The starting design is a 94-residue minibinder of helices and strands, and the prediction cannot say with confidence how it sits on its target, a glutaredoxin from Bacillota. Every structure and change in binding described here is computed, with nothing measured in a laboratory.

Target sequence: MKKITMFYLEECPFCQKAKKAMDELMTENKAYQSLDIEKIEESENVALAENYDYYAVPSLFIGKEKCFECTIQDDFDSIKANFKRVFDEALK

Starting binder: GSPEKIFFPQGTITRRALEALAKELGISVSEIADFFKKNKAIDSMEYDLEKRILRVTIRDKNGNLHSLESNVSTKEEFRAILREAARRAERYNQ

In silico complex, binder last:
């Protein structure tokens, strides 16, 4: 099982959608509840965030590999689908 | 890979994205930050580094989104689009 690192900003609406998507995913599949997901708020963790290659939030990493980075085209459904894909990868 | 676009979600921008845009257009970080602070109706902005197209999304009082899109290669063009976006945001929320 791999550790997921999520970068976010507290006031970002896309990040709020992602939190809701994660809640839905964990309800739909109990295996996701065992995942180690570290959620890092960038504005309070600037030095740590500098070590990761992202420009937009929410973003998801396994190790230093960027697995997802939100774009303006994303909506709730696309965010949820991408989070599910990364969750499935982490369970392997 | 590195993104070819810089994305600015509603009222918040990552430090790295802010610095990248400032460098690309030759404008100050504080000017970009001040724009977002003063213009809360701006829902998001996206700059395509390859095509040099700036897209600004504005939320009206009913929650509907309106887009303004323009070619932006200079700081003067950037400022002009920001002023137009602010003017439209005011109009949409009257």
């Amino acid at each position: 099982m791999k550790k997921i690192t999520m970068f976010y900003l507290e006031e970002c609406p896309f990040c709020q959608k992602a939190k809701k998507a994660m809640d839905e995913l964990m309800t739909e599949n109990k295996a996701y509840q065992s995942l180690d997901i570290e959620k890092i708020e960038e504005s309070e963790n600037v030095a740590l965030a500098e070590n990761y290659d992202y420009y937009a939030v929410p973003s998801l990493f396994i190790g230093k590999e960027k697995c997802f980075e939100c774009t303006i085209q994303d909506d709730f459904d696309s965010i949820k689908a991408n989070f599910k894909r990364v969750f499935d990868e982490a369970l392997k | 890979g590195s993104p070819e676009k810089i994305f600015f979600p509603q009222g918040t921008i990552t430090r790295r994205a802010l610095e990248a845009l400032a460098k690309e257009l030759g404008i100050s970080v504080s000017e970009i930050a001040d724009f977002f602070k003063k213009n809360k109706a701006i829902d998001s902005m996206e700059y395509d580094l390859e095509k040099r197209i700036l897209r600004v999304t504005i939320r009206d009082k009913n929650g509907n989104l309106h887009s303004l899109e323009s070619n932006v290669s200079t700081k003067e063009e950037f400022r002009a689009i920001l002023r137009e976006a602010a003017r439209r945001a005011e109009r949409y929320n009257q």

Each variant is made from the current lead, initially the starting design, and compared with it. All swaps are in the binder, and target residues are always identified as such.

Problem: F7, in the first strand, has no reliably placed contacts. Does F7→Q make this a better binder?

Solution: No, it is predicted to be about the same, and the swap is not kept. Q7 does rest against target T71 and hydrogen-bond to the backbone of target I72. A phenylalanine side chain cannot make that bond, but it seems insufficient alone.

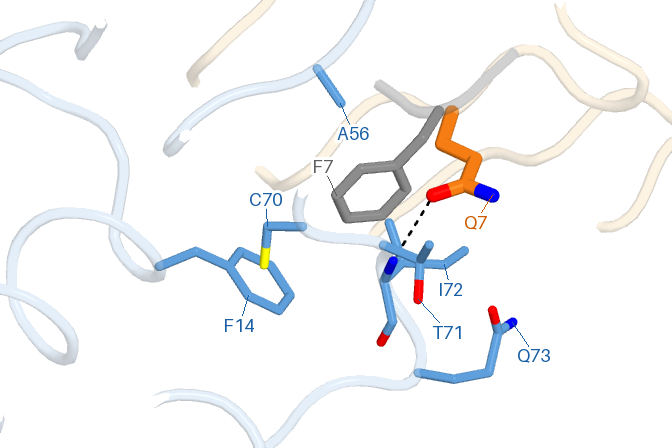
F7→Q, with the old side chain in gray, the new one in orange, and target residues including T71 and I72 in blue. The close-ups each come from a single predicted structure, whose polar contacts are dashed; the description keeps to bonds found in a majority of the models.

Problem: Like F7, R16 in the first helix has no clear partner. Does F7→M/R16→K lose or gain affinity?

Solution: It loses predicted affinity. The swaps preserve hydrophobic character and positive charge, respectively, and without a dependable pose neither can be singled out.

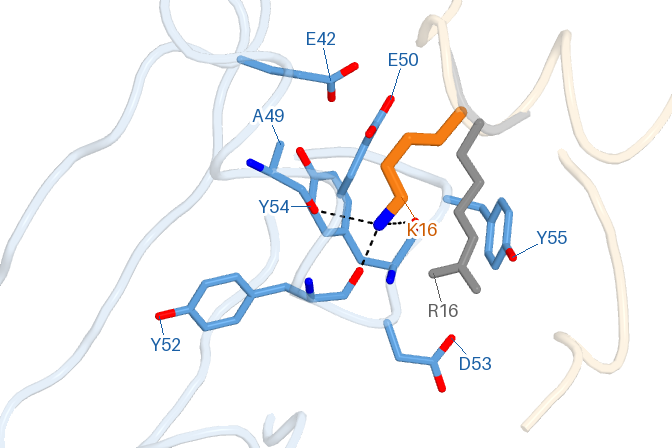
R16→K near target E50, Y52, D53 and Y55.

Problem: F7→L/A17→M alters the first strand and first helix, where contacts are uncertain. Should I worry about it or welcome it?

Solution: Binding is predicted to worsen. Position 7 loses its ring and position 17 grows, but the binder's placement stays too vague to show which matters.

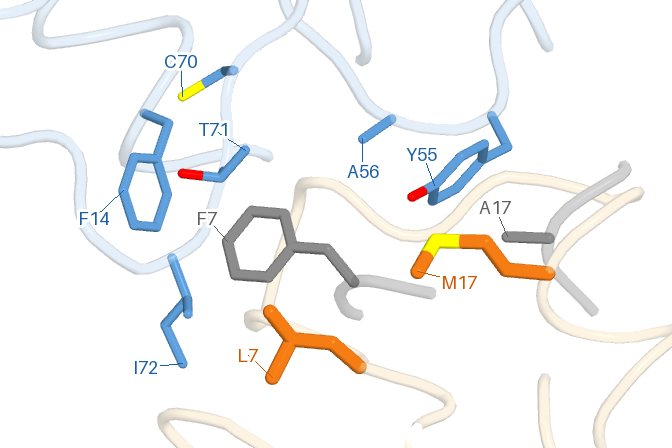
F7→L/A17→M with target F14, Y55, T71 and I72.

Problem: T14 is a loop residue with no established contacts. What would you expect T14→W to do to binding, if anything?

Solution: Probably weaken it, according to the prediction. Tryptophan may be too bulky for a place held by a small polar residue, though no trustworthy pose confirms this.

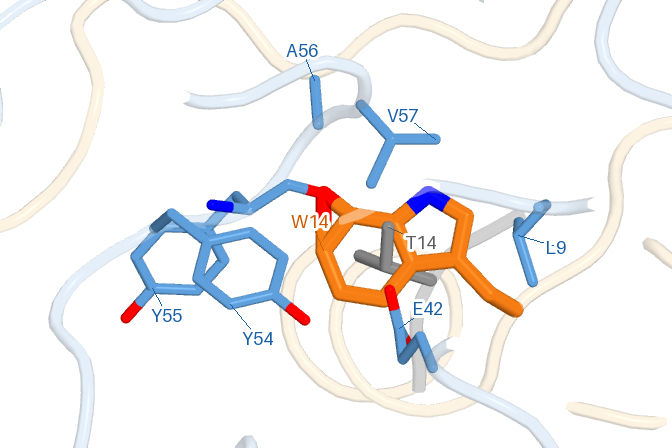
T14→W among target E42, Y54, Y55 and V57.

Problem: The partners of E46, in the second strand, are as unclear as those of T14. Does T14→M/E46→F help the binder hold the target?

Solution: No, modelled binding is worse. Both swaps trade polar groups for hydrophobic ones, but there are no reliable contacts to explain the loss.

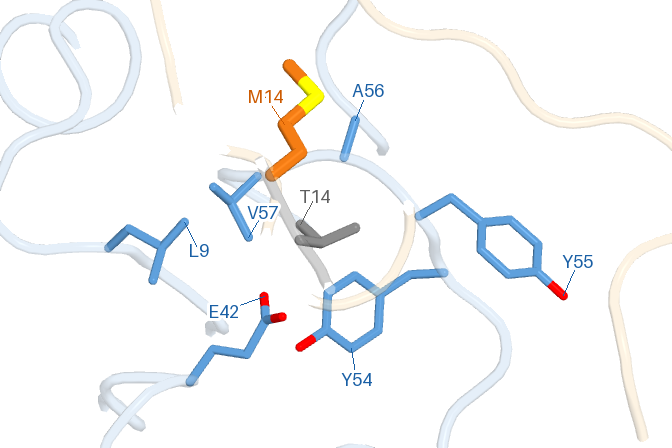
T14→M among target L9, E42, Y55 and V57.

Problem: Neither F7 nor A17 has a settled place on the target. Does F7→T/A17→F make a better binder?

Solution: No, a worse one is predicted. The strand gives up an aromatic ring and the helix gains one, leaving both the pose and the cause unresolved.

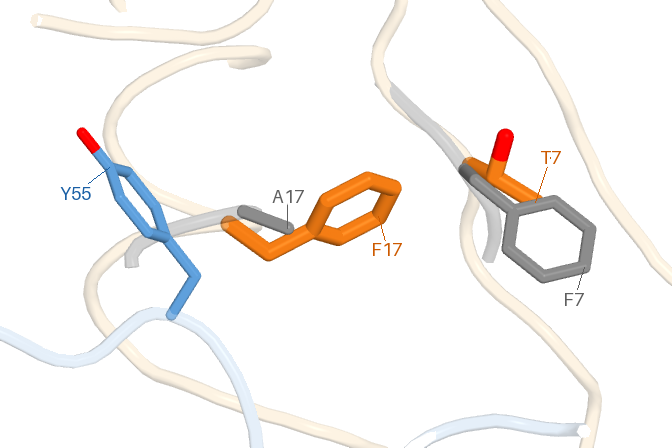
F7→T/A17→F with target Y55, the old binder overlaid on the new pose.

Problem: F7→Y/R15→K/A17→L changes the same positions plus R15 in the first helix, all without definite contacts. Could you tell me whether affinity rises or falls?

Solution: Computed affinity falls. The added hydroxyl, the altered basic group or the larger side chain at 17 could be responsible, and the uncertain structure cannot separate them.

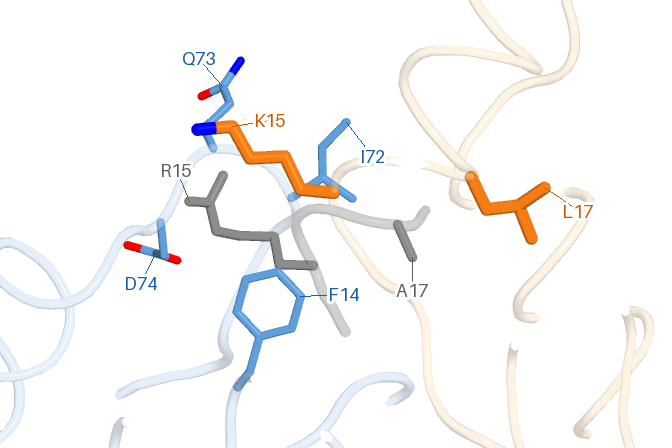
R15→K/A17→L with target F14, I72, Q73 and D74, the old binder overlaid on the new pose.

Problem: L25 in the first helix, T74 in a loop and F78 in the third helix have no known target partners. Is L25→H/T74→N/F78→I cause for concern or for hope?

Solution: Concern, as binding is expected to weaken. No firm pose emerges. Changing two hydrophobic helix residues might disturb the binder's own packing, but that is a guess.

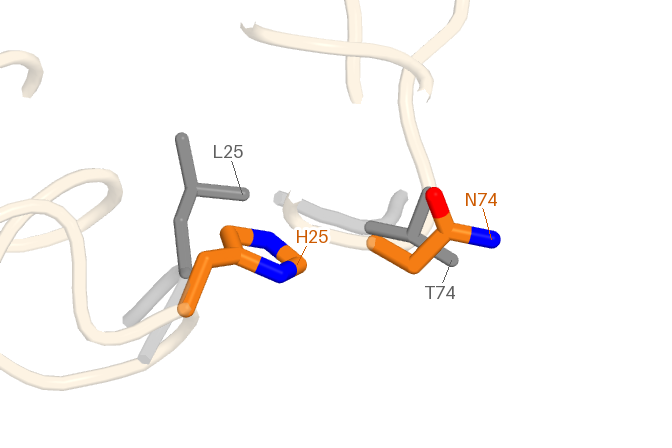
L25→H/T74→N, the old binder overlaid on the new pose, with no target residue near enough to draw.

Problem: Contacts are undetermined for F7, R16 and the loop residue Q10. What would you expect from F7→W/Q10→W/R16→M?

Solution: Weaker binding is predicted. The variant adds two large rings and removes a positive charge, but its placement is too doubtful to supply a reason.

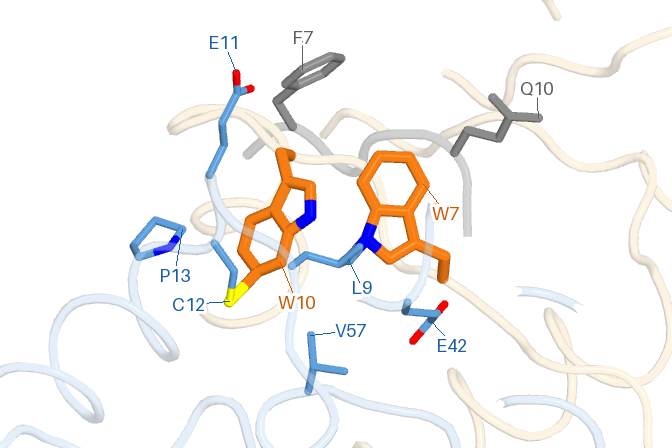
F7→W/Q10→W with target E11, C12 and P13, the old binder overlaid on the new pose.

Problem: A quick question about R15, still without an assigned partner: does R15→L improve binding?

Solution: No, predicted binding goes down, and the pose remains unsettled. Since this swap stands alone, it suggests that a hydrophobic side chain cannot replace what arginine offers.

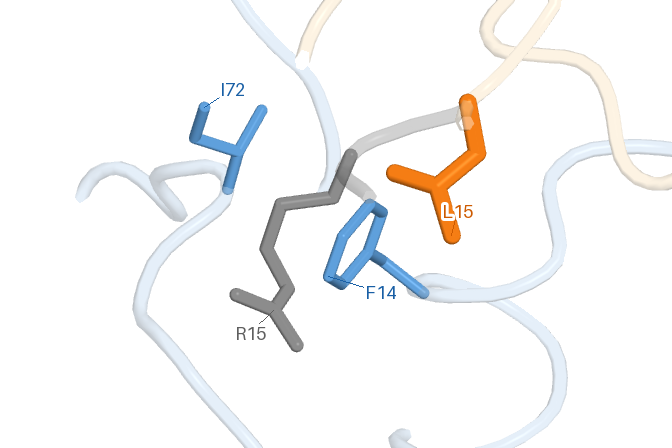
R15→L with target F14 and I72, the old binder overlaid on the new pose.

Problem: Does R15→A, which trims that same unplaced arginine to a methyl group, make a better binder?

Solution: No, the computed result is worse, again without a reliable pose. With leucine and alanine both falling short, arginine's charge or reach may matter here.

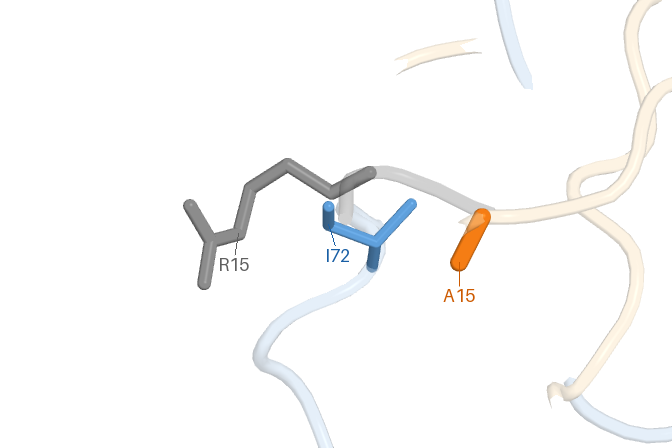
R15→A with target I72, the old binder overlaid on the new pose.

Problem: I6 and F7 are neighbours in the first strand, neither with defined contacts. Does I6→L/F7→Q lose or gain affinity?

Solution: It gains predicted affinity and becomes the current lead. L6 lies against target Y55, while Q7 touches target T71 and I72 and hydrogen-bonds to the latter's backbone. Because F7→Q alone changes little, leucine appears to make the difference, perhaps by helping seat the strand. Whether it would help without Q7 is untested.

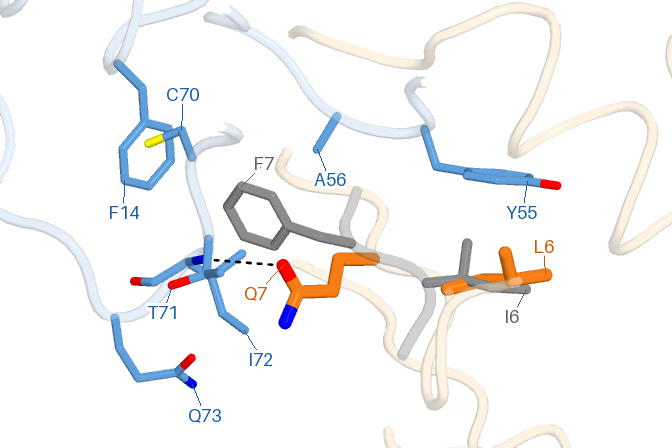
I6→L/F7→Q beside target Y55, T71 and I72.

Problem: In the current lead, loop residue I13 grazes target L9. R15 forms a salt bridge with target E50, leans on target V46 and hydrogen-bonds through its own backbone to target E42. R16 pairs with target D53, lies against target Y55 and hydrogen-bonds to the backbone of target Y52. Should I worry about I13→H/R15→T/R16→N or welcome it?

Solution: Binding is predicted to be far worse, and the pose becomes uncertain. Removing both positive charges facing an acidic patch is a plausible cause, although H13 may contribute.

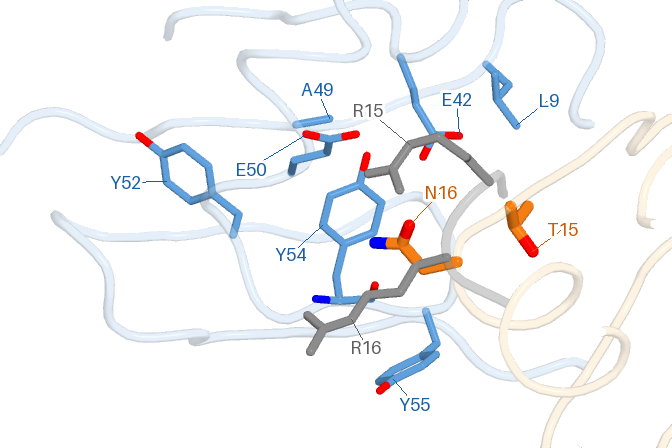
R15→T/R16→N near target E42, E50, Y52 and Y55, the variant overlaid on the earlier design's pose.

Problem: I13 brushes target L9, R16 engages target Y52, D53 and Y55, and E46 rests on target I72. What would you expect I13→L/R16→Y/E46→L to do?

Solution: It greatly weakens modelled binding, and no dependable pose remains. Tyrosine cannot keep the salt bridge at position 16, which may explain the loss, but the other swaps are not cleared.

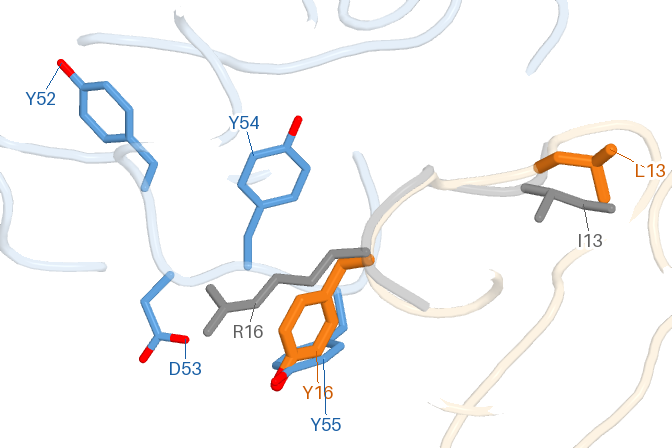
I13→L/R16→Y near target Y52, D53, Y54 and Y55, the variant overlaid on the earlier design's pose.

Problem: Does R16→M alone, replacing the arginine that meets target Y52, D53 and Y55, improve binding?

Solution: No, predicted binding drops sharply and the binder loses its defined placement. Methionine is long but uncharged and a poor hydrogen-bonding partner, so packing alone seems inadequate here.

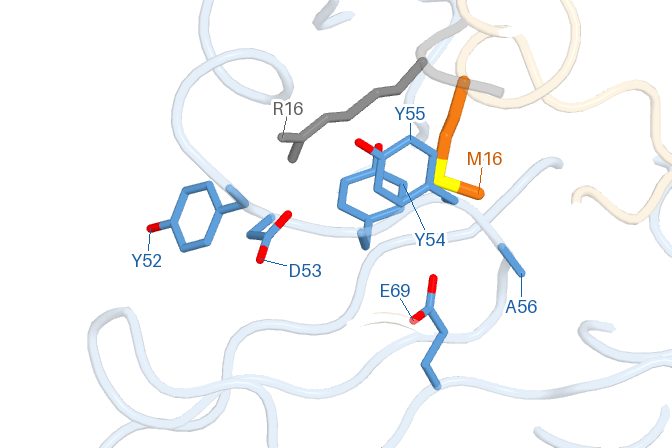
R16→M near target Y52, D53 and Y55, the variant overlaid on the earlier design's pose.

Problem: S2, in the N-terminal loop, only skims target Y55. Does S2→L make a better binder?

Solution: Yes, it is predicted to, and this variant becomes the current lead. L2 settles against target Y55, probably because leucine offers the aromatic ring more nonpolar surface than serine does.

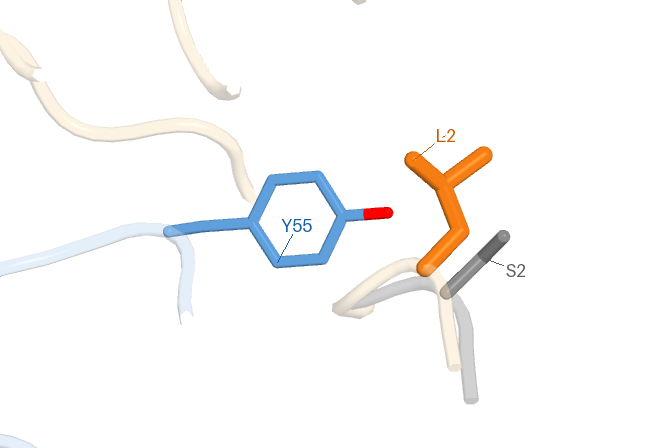
S2→L beside target Y55.

Problem: Loop residue T12 rests on target C12. R16 now hydrogen-bonds to the backbones of target E50 and Y52, while still meeting target D53 and Y55. A33, in the second helix, has no lasting target contact. Does T12→G/R16→K/A33→K lose or gain affinity?

Solution: It makes a large gain in predicted affinity and becomes the current lead. G12 only brushes target L9, C12 and V57, but its neighbour G11 gains a backbone-to-backbone hydrogen bond with target C12. Glycine's flexibility may let the loop fit more closely. K16 lies against target E50 and Y55 and keeps the bond to the backbone of target Y52, though the salt bridge is gone. K33 makes no steady target contact. No swap can take the credit alone, and R16→K also appears in the poorer F7→M/R16→K variant.

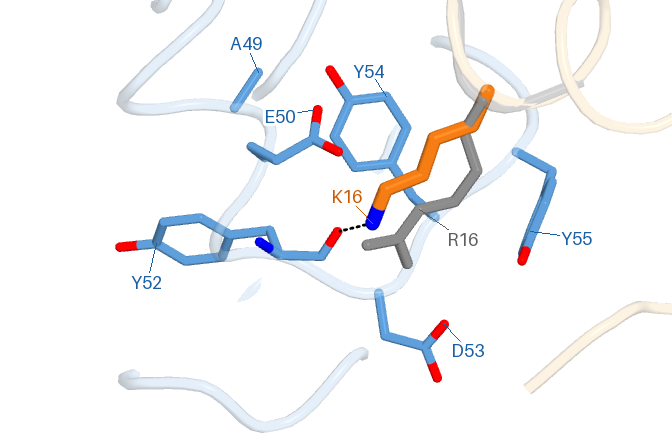
R16→K among target E50, Y52, D53 and Y55.

The best design overall carries S2→L/I6→L/F7→Q/T12→G/R16→K/A33→K. It has a confidently modelled interface and is predicted to bind far better than the start.

Final binder: GLPEKLQFPQGGITRKALEALAKELGISVSEIKDFFKKNKAIDSMEYDLEKRILRVTIRDKNGNLHSLESNVSTKEEFRAILREAARRAERYNQ

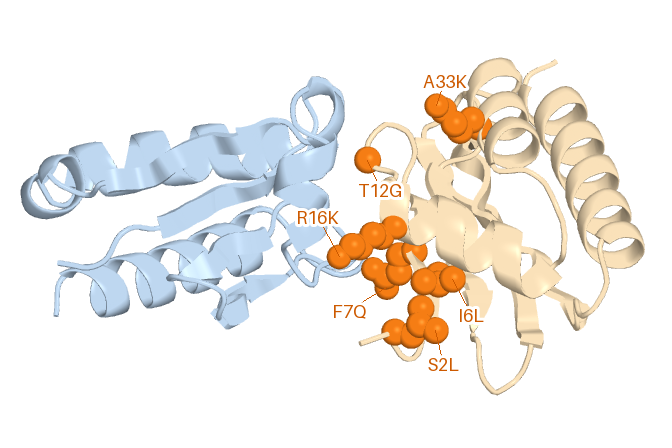
The whole final complex, with the target in pale blue, the binder in pale orange and side chains that differ from the start as orange spheres.

The predictions favor a binder that surrounds target Y55 with nonpolar surface, supplied here by L2, P3 and parts of T14 and K16. Leucine is also favored at position 6 alongside Q7, although it is not among the final design's main contacts. Q7, P9 and E46 gather around target I72, with the glutamine hydrogen-bonding to its backbone and the proline also touching target F14. Near target C12, the best design has a flexible glycine pair at positions 11 and 12.

Position 14 appears to suit a small polar residue: threonine fits among target E42 and Y54 through V57 and hydrogen-bonds to the backbone of target Y55. Facing the acidic stretch around target E50 and D53, the predictions favor long, positive side chains, with arginine at 15 and lysine or arginine at 16. Binder E19 sits near the like charge of target E50, a possible liability that no variant tests. The changes to avoid, on these predictions, are added bulk at position 14 and loss of the positive charge at 15 or 16.